# Designing a minibinder for prefoldin subunit 1

The target is prefoldin subunit 1 from Hanseniaspora.

Target sequence: MAVTEQDQRELSISQQQLVQLNQQKQLLKLTETELIEKNNKDYIYTGIGKAFFKQNKQDFQKQIKDNTDMIDEHLNAIHKKIDIISKK

Starting binder sequence: PTIEDLVDYEETIVRDVKNGKDPGDIDIPRLERMLKSLVRSGKLTETDALITDASVQMFLMRAANS

Backbone model:
Amino acid sequence: MAVTEQDQRELSISQQQLVQLNQQKQLLKLTETELIEKNNKDYIYTGIGKAFFKQNKQDFQKQIKDNTDMIDEHLNAIHKKIDIISKK
Amino acid sequence: PTIEDLVDYEETIVRDVKNGKDPGDIDIPRLERMLKSLVRSGKLTETDALITDASVQMFLMRAANS
Repeated sequence: MAVTEQDQRELSISQQQLVQLNQQKQLLKLTETELIEKNNKDYIYTGIGKAFFKQNKQDFQKQIKDNTDMIDEHLNAIHKKIDIISKK
Repeated sequence: PTIEDLVDYEETIVRDVKNGKDPGDIDIPRLERMLKSLVRSGKLTETDALITDASVQMFLMRAANS
């Protein structure tokens, strides 16, 4: 079974998703590093839908870990999809 | 841009996504340009800009995955 044009389109989309997910993961890593190295307080200020809110530092770190784990699950699924397409 | 412009854009992002907008259609580059401008003008620290960028992107990721 040969790689079709539809397969090539799906591969291109998957590779684009890899780039985007890796960029998001790098942002989360940089943010956590910045938080550890430059913020000595047990709180941070963040804003979603409101002005900057005080937030517990540990809660924010947990959010980063949970989102990083979700990104890793997505990356794993995309790599498996690429493997399937590439072995045709 | 002002801090109020940033808050308004964050609220718009949340409202649009809750109203069914695809989180993948959110203009993240616009958010990031706004954050950079606020840092350059001294209205926001670079650390706070990173935390804000990460917070918005984590919100979008959760919405896309729900």

All structures and binding outcomes here are computed predictions, and none has been measured.

## Threonine in place of Val14, leucine in place of Phe59

Problem: In the starting binder, our first reference, neither Val14 (helix 1) nor Phe59 (helix 3) steadily touches the target. Do threonine and leucine there matter?

Solution: The pair is predicted to be damaging. Neither replacement makes steady contact either, so the interface does not explain the result.

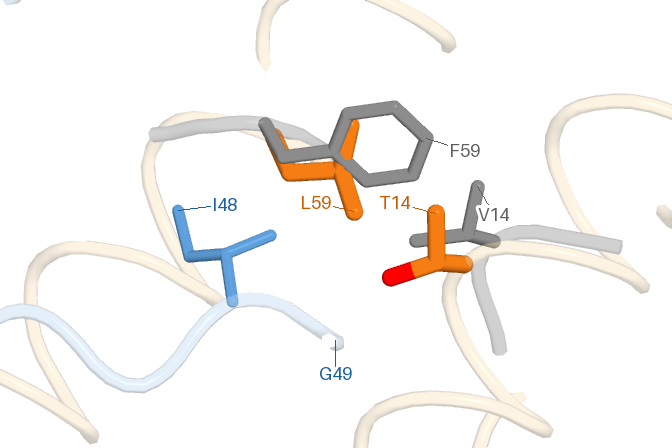
Threonine in place of Val14 and leucine in place of Phe59, with old side chains gray, new ones orange, and target Ile48 and Gly49 blue. In every panel, a dashed line is a polar contact in that particular model; the description keeps to bonds found in a majority of the models.

## Asparagine in place of Asp53, leucine in place of Met61

Problem: On helix 3, Asp53 touches target Leu27, while Met61 meets target Gln24, Asn67 and Ile71. How do asparagine and leucine compare?

Solution: Together they are predicted to be advantageous, and this design becomes the reference. Asn53 keeps target Leu27, and Leu61 meets target Asn67, Met70 and Ile71. Removing a charge beside a leucine may help, as may a less flexible side chain at 61, but neither mutation is tested alone.

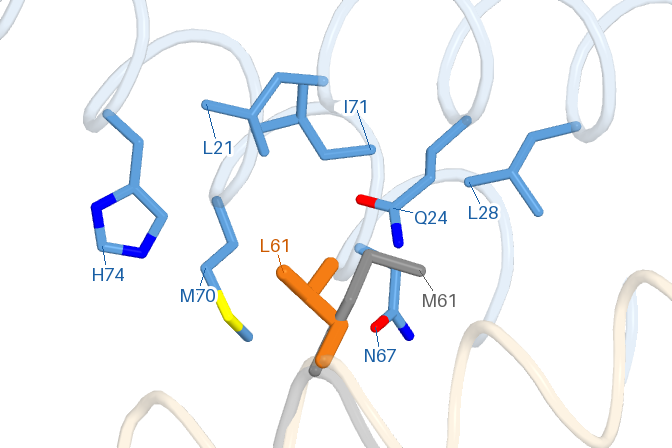
Leucine in place of Met61, with target Gln24, Asn67, Met70 and Ile71.

## Arginine in place of Leu50, valine in place of Asn53

Problem: Leu50 and Asn53, a turn apart on helix 3, rest against target Glu34 and Leu27 respectively. What do arginine and valine do?

Solution: This combination is predicted to be severely damaging. The binder cannot be placed reliably, leaving no contacts to interpret.

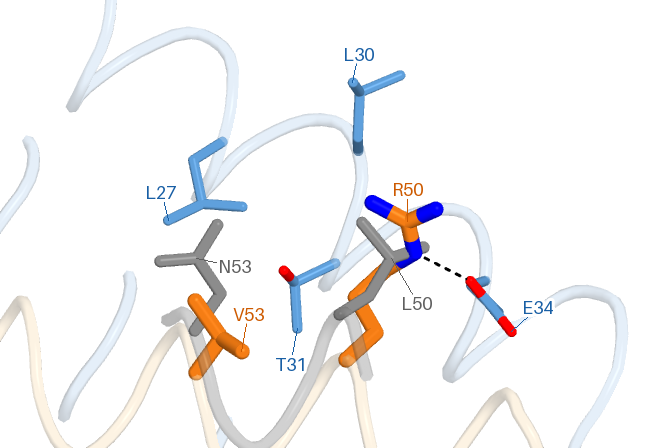
Arginine in place of Leu50 and valine in place of Asn53, with target Leu27 and Glu34.

## Lysine in place of Leu50

Problem: Binder Leu50 lies against the target's acidic Glu34. What happens with a positively charged lysine?

Solution: Lysine is predicted to be very damaging, although it forms a salt bridge with Glu34. The exposed charge pair may not repay the loss of leucine's nonpolar bulk.

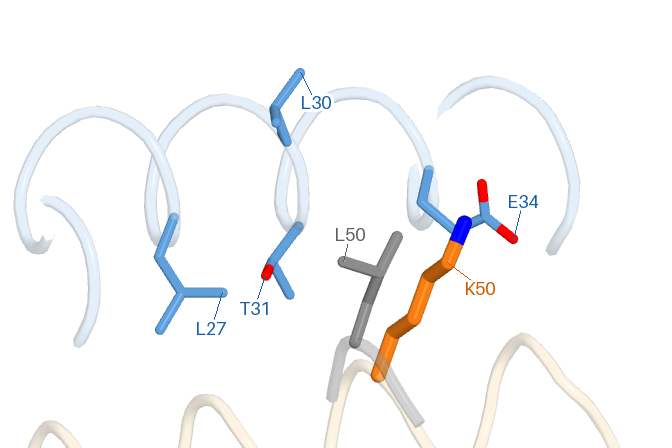
Lysine in place of Leu50, with target Leu30 and Glu34.

## Glutamine in place of Glu11

Problem: Glu11, on helix 1, only grazes target Gly49. Does neutral glutamine change anything?

Solution: It is predicted to be tolerated, and the reference stays. Gln11 hydrogen-bonds to the Gly49 backbone, perhaps merely replacing a bond to water.

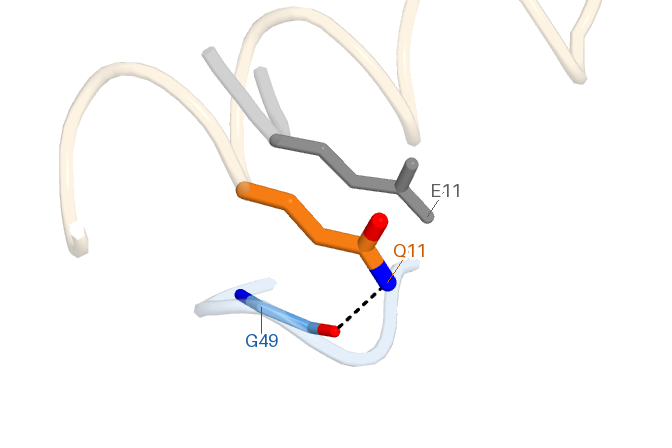
Glutamine in place of Glu11, with target Gly49.

## Phenylalanine in place of Asn65

Problem: Near the end of helix 3, Asn65 touches target Met70 and hydrogen-bonds to target His74. How does phenylalanine fare?

Solution: The mutation is predicted to be advantageous and is carried forward. The ring lies against both residues, probably burying more nonpolar surface. Elsewhere, binder Ile3 and Thr52 gain target Ile48 and Gly47, while Leu61 trades target Met70 for Gln24.

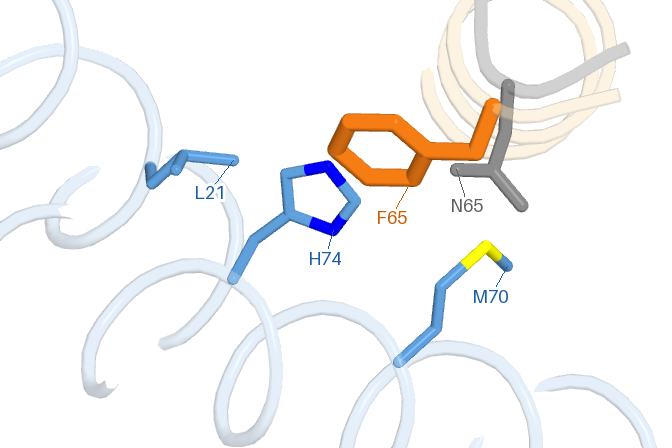
Phenylalanine in place of Asn65, with target Met70 and His74.

## Tyrosine in place of Glu10

Problem: Glu10, on helix 1, leans on Phe52 in a target loop. What follows if it becomes tyrosine?

Solution: The change is predicted to be damaging. Tyr10 meets target Ile48 instead, binder Ile3 and Val7 lose that residue, and binder Val14 loses Phe52. The large ring seems to displace its neighbors.

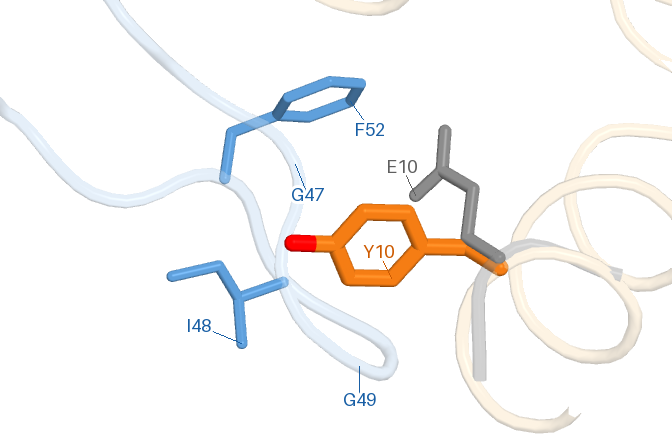
Tyrosine in place of Glu10, with target Ile48 and Phe52.

## Tryptophan in place of Gln57

Problem: Gln57, on helix 3, hydrogen-bonds to target Gln24 and touches target Leu27. How does tryptophan compare?

Solution: It is predicted to be strongly damaging. Trp57 touches both residues without the hydrogen bond, and binder Val14 and Val56 lose target Phe52. Lost bonding and added bulk may both contribute.

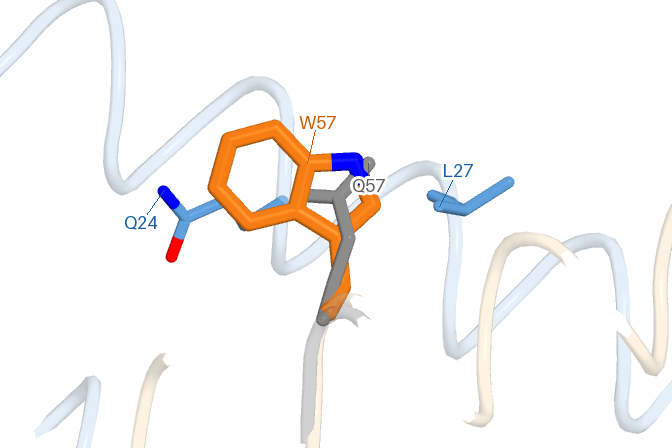
Tryptophan in place of Gln57, with target Gln24 and Leu27.

## Proline in place of Val14, isoleucine in place of Ala54

Problem: Binder Val14 now contacts target Phe52, and Ala54, on helix 3, sits against target Thr31. What do proline and isoleucine bring?

Solution: Jointly they are predicted to be severely damaging, and no trustworthy binding arrangement emerges. Proline could distort helix 1, or isoleucine could crowd the interface.

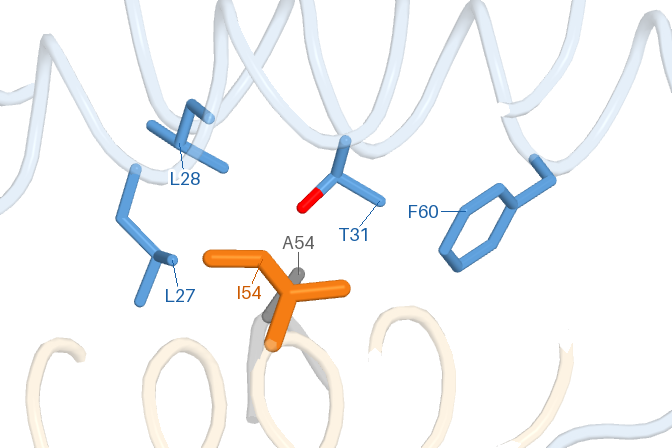
Isoleucine in place of Ala54, with target Leu28, Thr31 and Phe60.

## Glutamate in place of Arg62

Problem: Arg62, on helix 3, just brushes target Asn67. What does reversing its charge with glutamate do?

Solution: Glutamate is predicted to be advantageous, giving a new reference. It hydrogen-bonds to target Gln63 and Asn67, whose amides likely suit its carboxylate. Binder Leu50 also gains target Thr31, though some contact with the target loop is lost.

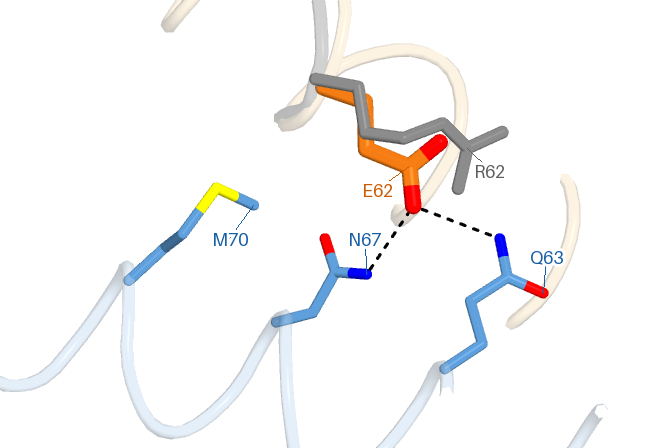
Glutamate in place of Arg62, with target Gln63 and Asn67.

## Glutamine in place of Leu6

Problem: Leu6, on helix 1, makes glancing contact with target Ile48. Does polar glutamine make a difference?

Solution: This mutation is predicted to be tolerated, but is not kept. Gln6 has no lasting target contact, suggesting a peripheral position.

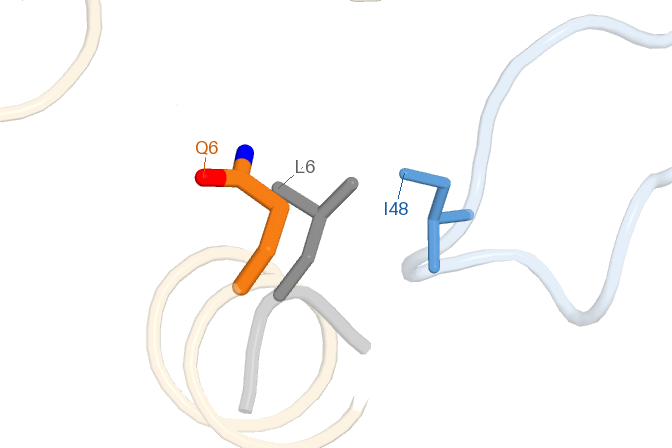
Glutamine in place of Leu6, with target Ile48.

## Proline in place of Glu62

Problem: Binder Glu62 hydrogen-bonds to target Gln63 and Asn67. What is the effect of proline?

Solution: Proline is predicted to be highly damaging. Both bonds vanish, as does the one from binder Gln57 to target Gln24. Lacking a backbone amide hydrogen, proline probably also disturbs helix 3.

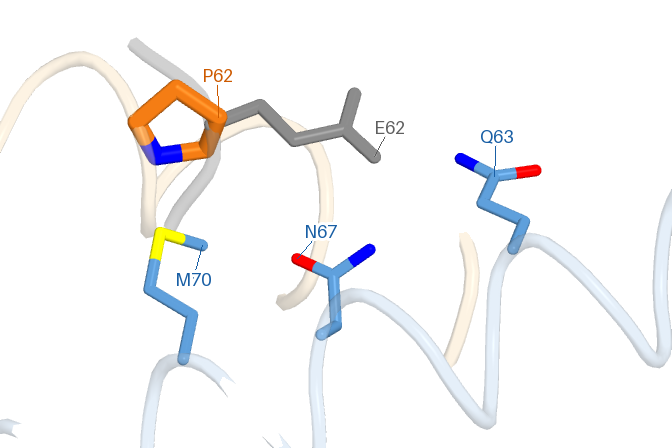
Proline in place of Glu62, with target Gln63 and Asn67.

## Alanine in place of Glu62, tyrosine in place of Phe65

Problem: Binder Glu62 bonds to target Gln63 and Asn67, while Phe65 covers target Met70 and His74. How does a design with alanine and tyrosine fare?

Solution: These mutations are predicted to be damaging. Ala62 makes no steady contact, and Tyr65 exchanges target Met70 for Leu21. The missing hydrogen bonds are a plausible cause, but the two effects cannot be separated.

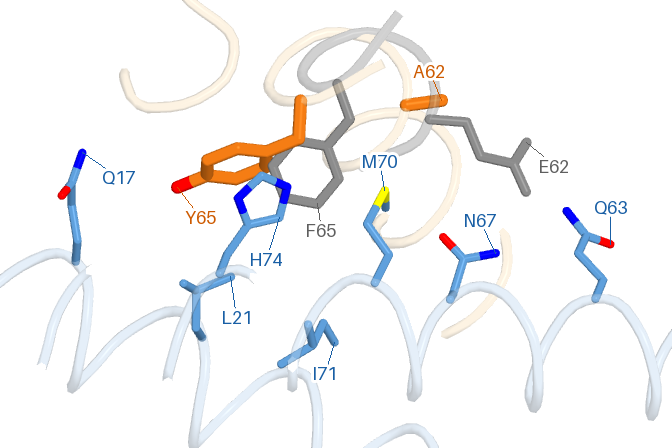
Alanine in place of Glu62 and tyrosine in place of Phe65, with target Leu21, Gln63, Asn67 and His74.

## Arginine in place of Leu50

Problem: Binder Leu50 now touches target Thr31 and Glu34. What does arginine do on its own?

Solution: Alone, it is predicted to be damaging. Arg50 keeps both contacts and forms a salt bridge with Glu34, but binder Asn53 loses target Leu27 and Gln57 loses its bond to target Gln24. Accommodating the long, charged side chain may shift the helix.

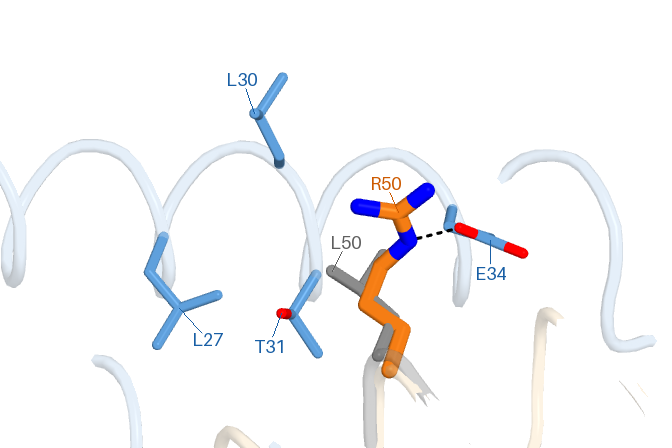
Arginine in place of Leu50, with target Leu27, Thr31 and Glu34.

## Glutamine in place of Glu11, phenylalanine in place of Leu50

Problem: Binder Glu11 skims target Lys50 and Ala51, and binder Leu50 meets target Thr31 and Glu34. What comes of glutamine and phenylalanine?

Solution: They are predicted to be tolerated, leaving the reference unchanged. Gln11 stays marginal, while Phe50 adds target Leu27 and Leu30. Binder Glu46 pairs with target Lys38 but also nears the like-charged Glu34, so gains and costs may cancel.

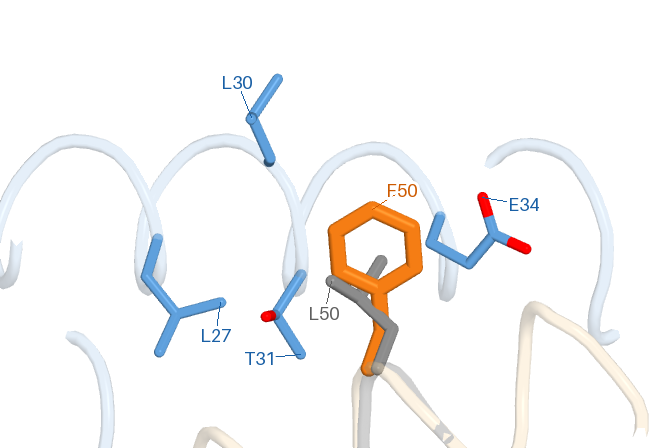
Phenylalanine in place of Leu50, with target Leu27, Leu30, Thr31 and Glu34.

## Isoleucine in place of Val14

Problem: Binder Val14 rests on target Phe52. Does isoleucine's extra carbon matter?

Solution: Isoleucine is predicted to be tolerated, and the reference stands. It touches target Ile48 instead, apparently an even exchange of nonpolar partners.

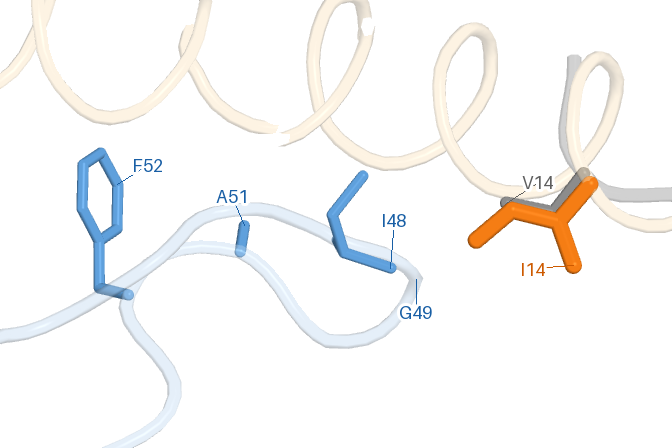
Isoleucine in place of Val14, with target Ile48 and Phe52.

## Valine in place of Glu62

Problem: Binder Glu62 lies against target Asn67, bonding to it and to target Gln63. How does nonpolar valine compare?

Solution: The swap is predicted to be damaging. Val62 scarcely reaches target Asn67 and Met70, and its side chain cannot hydrogen-bond. As with proline and alanine, the missing bonds probably matter.

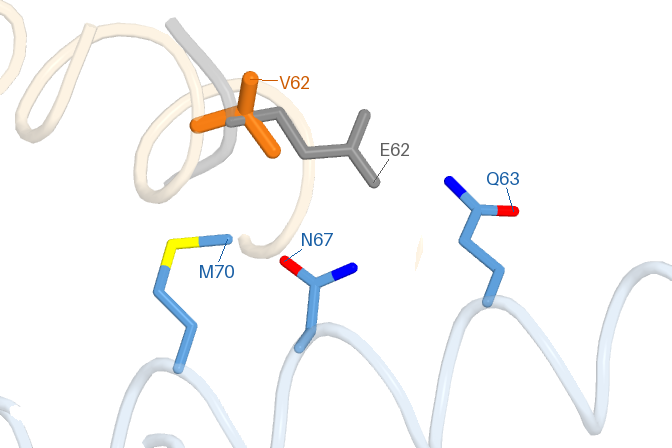
Valine in place of Glu62, with target Gln63, Asn67 and Met70.

## Leucine in place of both Val14 and Ala54

Problem: Binder Val14 and Ala54 touch target Phe52 and Thr31 respectively. What happens when both become leucine?

Solution: The double mutation is predicted to be severely damaging. Leu14 only grazes target Gly49, while Leu54 reaches target Leu27, Leu28, Thr31, Phe60 and Ile64. Binder Leu50, Asn53 and Gln57 all lose interactions, suggesting that bulk at 54 wedges the helices apart, although Leu14 may share the blame.

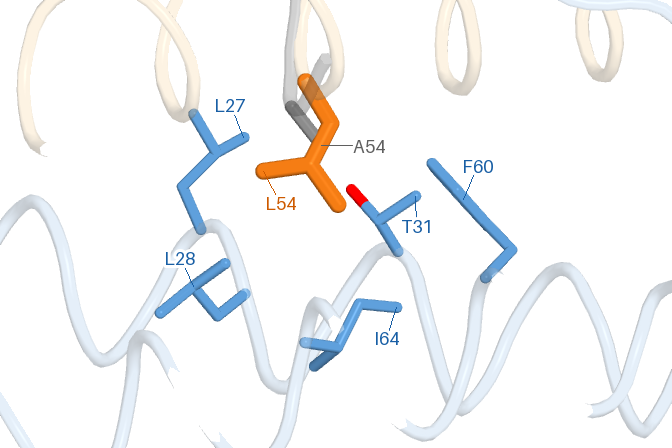
Leucine in place of Ala54, with target Leu27, Leu28, Thr31, Phe60 and Ile64.

## The final design and what the target wants

The best design carries asparagine in place of Asp53, leucine in place of Met61, glutamate in place of Arg62 and phenylalanine in place of Asn65. Together these are predicted to be highly advantageous over the start, with a confidently modelled interface.

Final sequence: PTIEDLVDYEETIVRDVKNGKDPGDIDIPRLERMLKSLVRSGKLTETDALITNASVQMFLLEAAFS

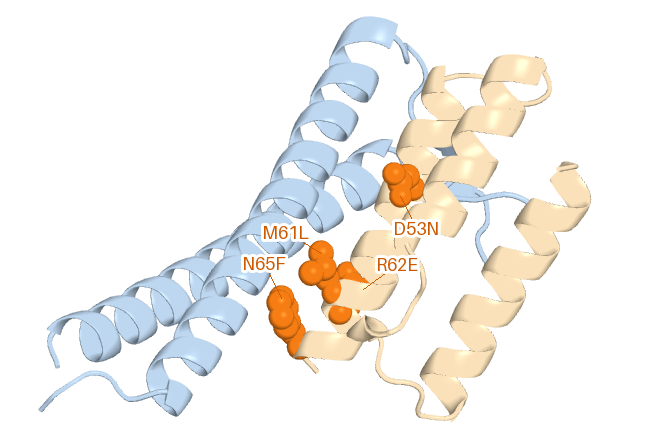
The final complex, with the target pale blue, the binder pale orange and side chains that differ from the start as orange spheres.

The predictions favor an interface carried by binder helix 3. Its nonpolar center includes Ile51, against target Leu35, Ile44 and Phe60, and Met58, against target Leu28, Phe60 and Ile64. Binder Thr47 and Ser55 add hydrogen bonds to target Glu34 and the Thr46 backbone. These binder positions are never varied, so their roles rest on the modelled structure alone.

Among the tested positions, the predictions favor leucine or phenylalanine at 50, phenylalanine at 65, and hydrogen-bonding glutamine at 57 and glutamate at 62. Asn53 and Leu61 are favored as a pair, and position 54 probably needs to stay small. On helix 1, Ile3, Val7, Glu10 and Val14 cover the target loop from Ile48 to Phe52, with some freedom at 6, 11 and 14.

The predictions argue against a positive charge at 50 even when it forms a salt bridge, large rings at 10 or 57, and proline within the helices. A new contact may be worth little if it costs neighboring residues theirs.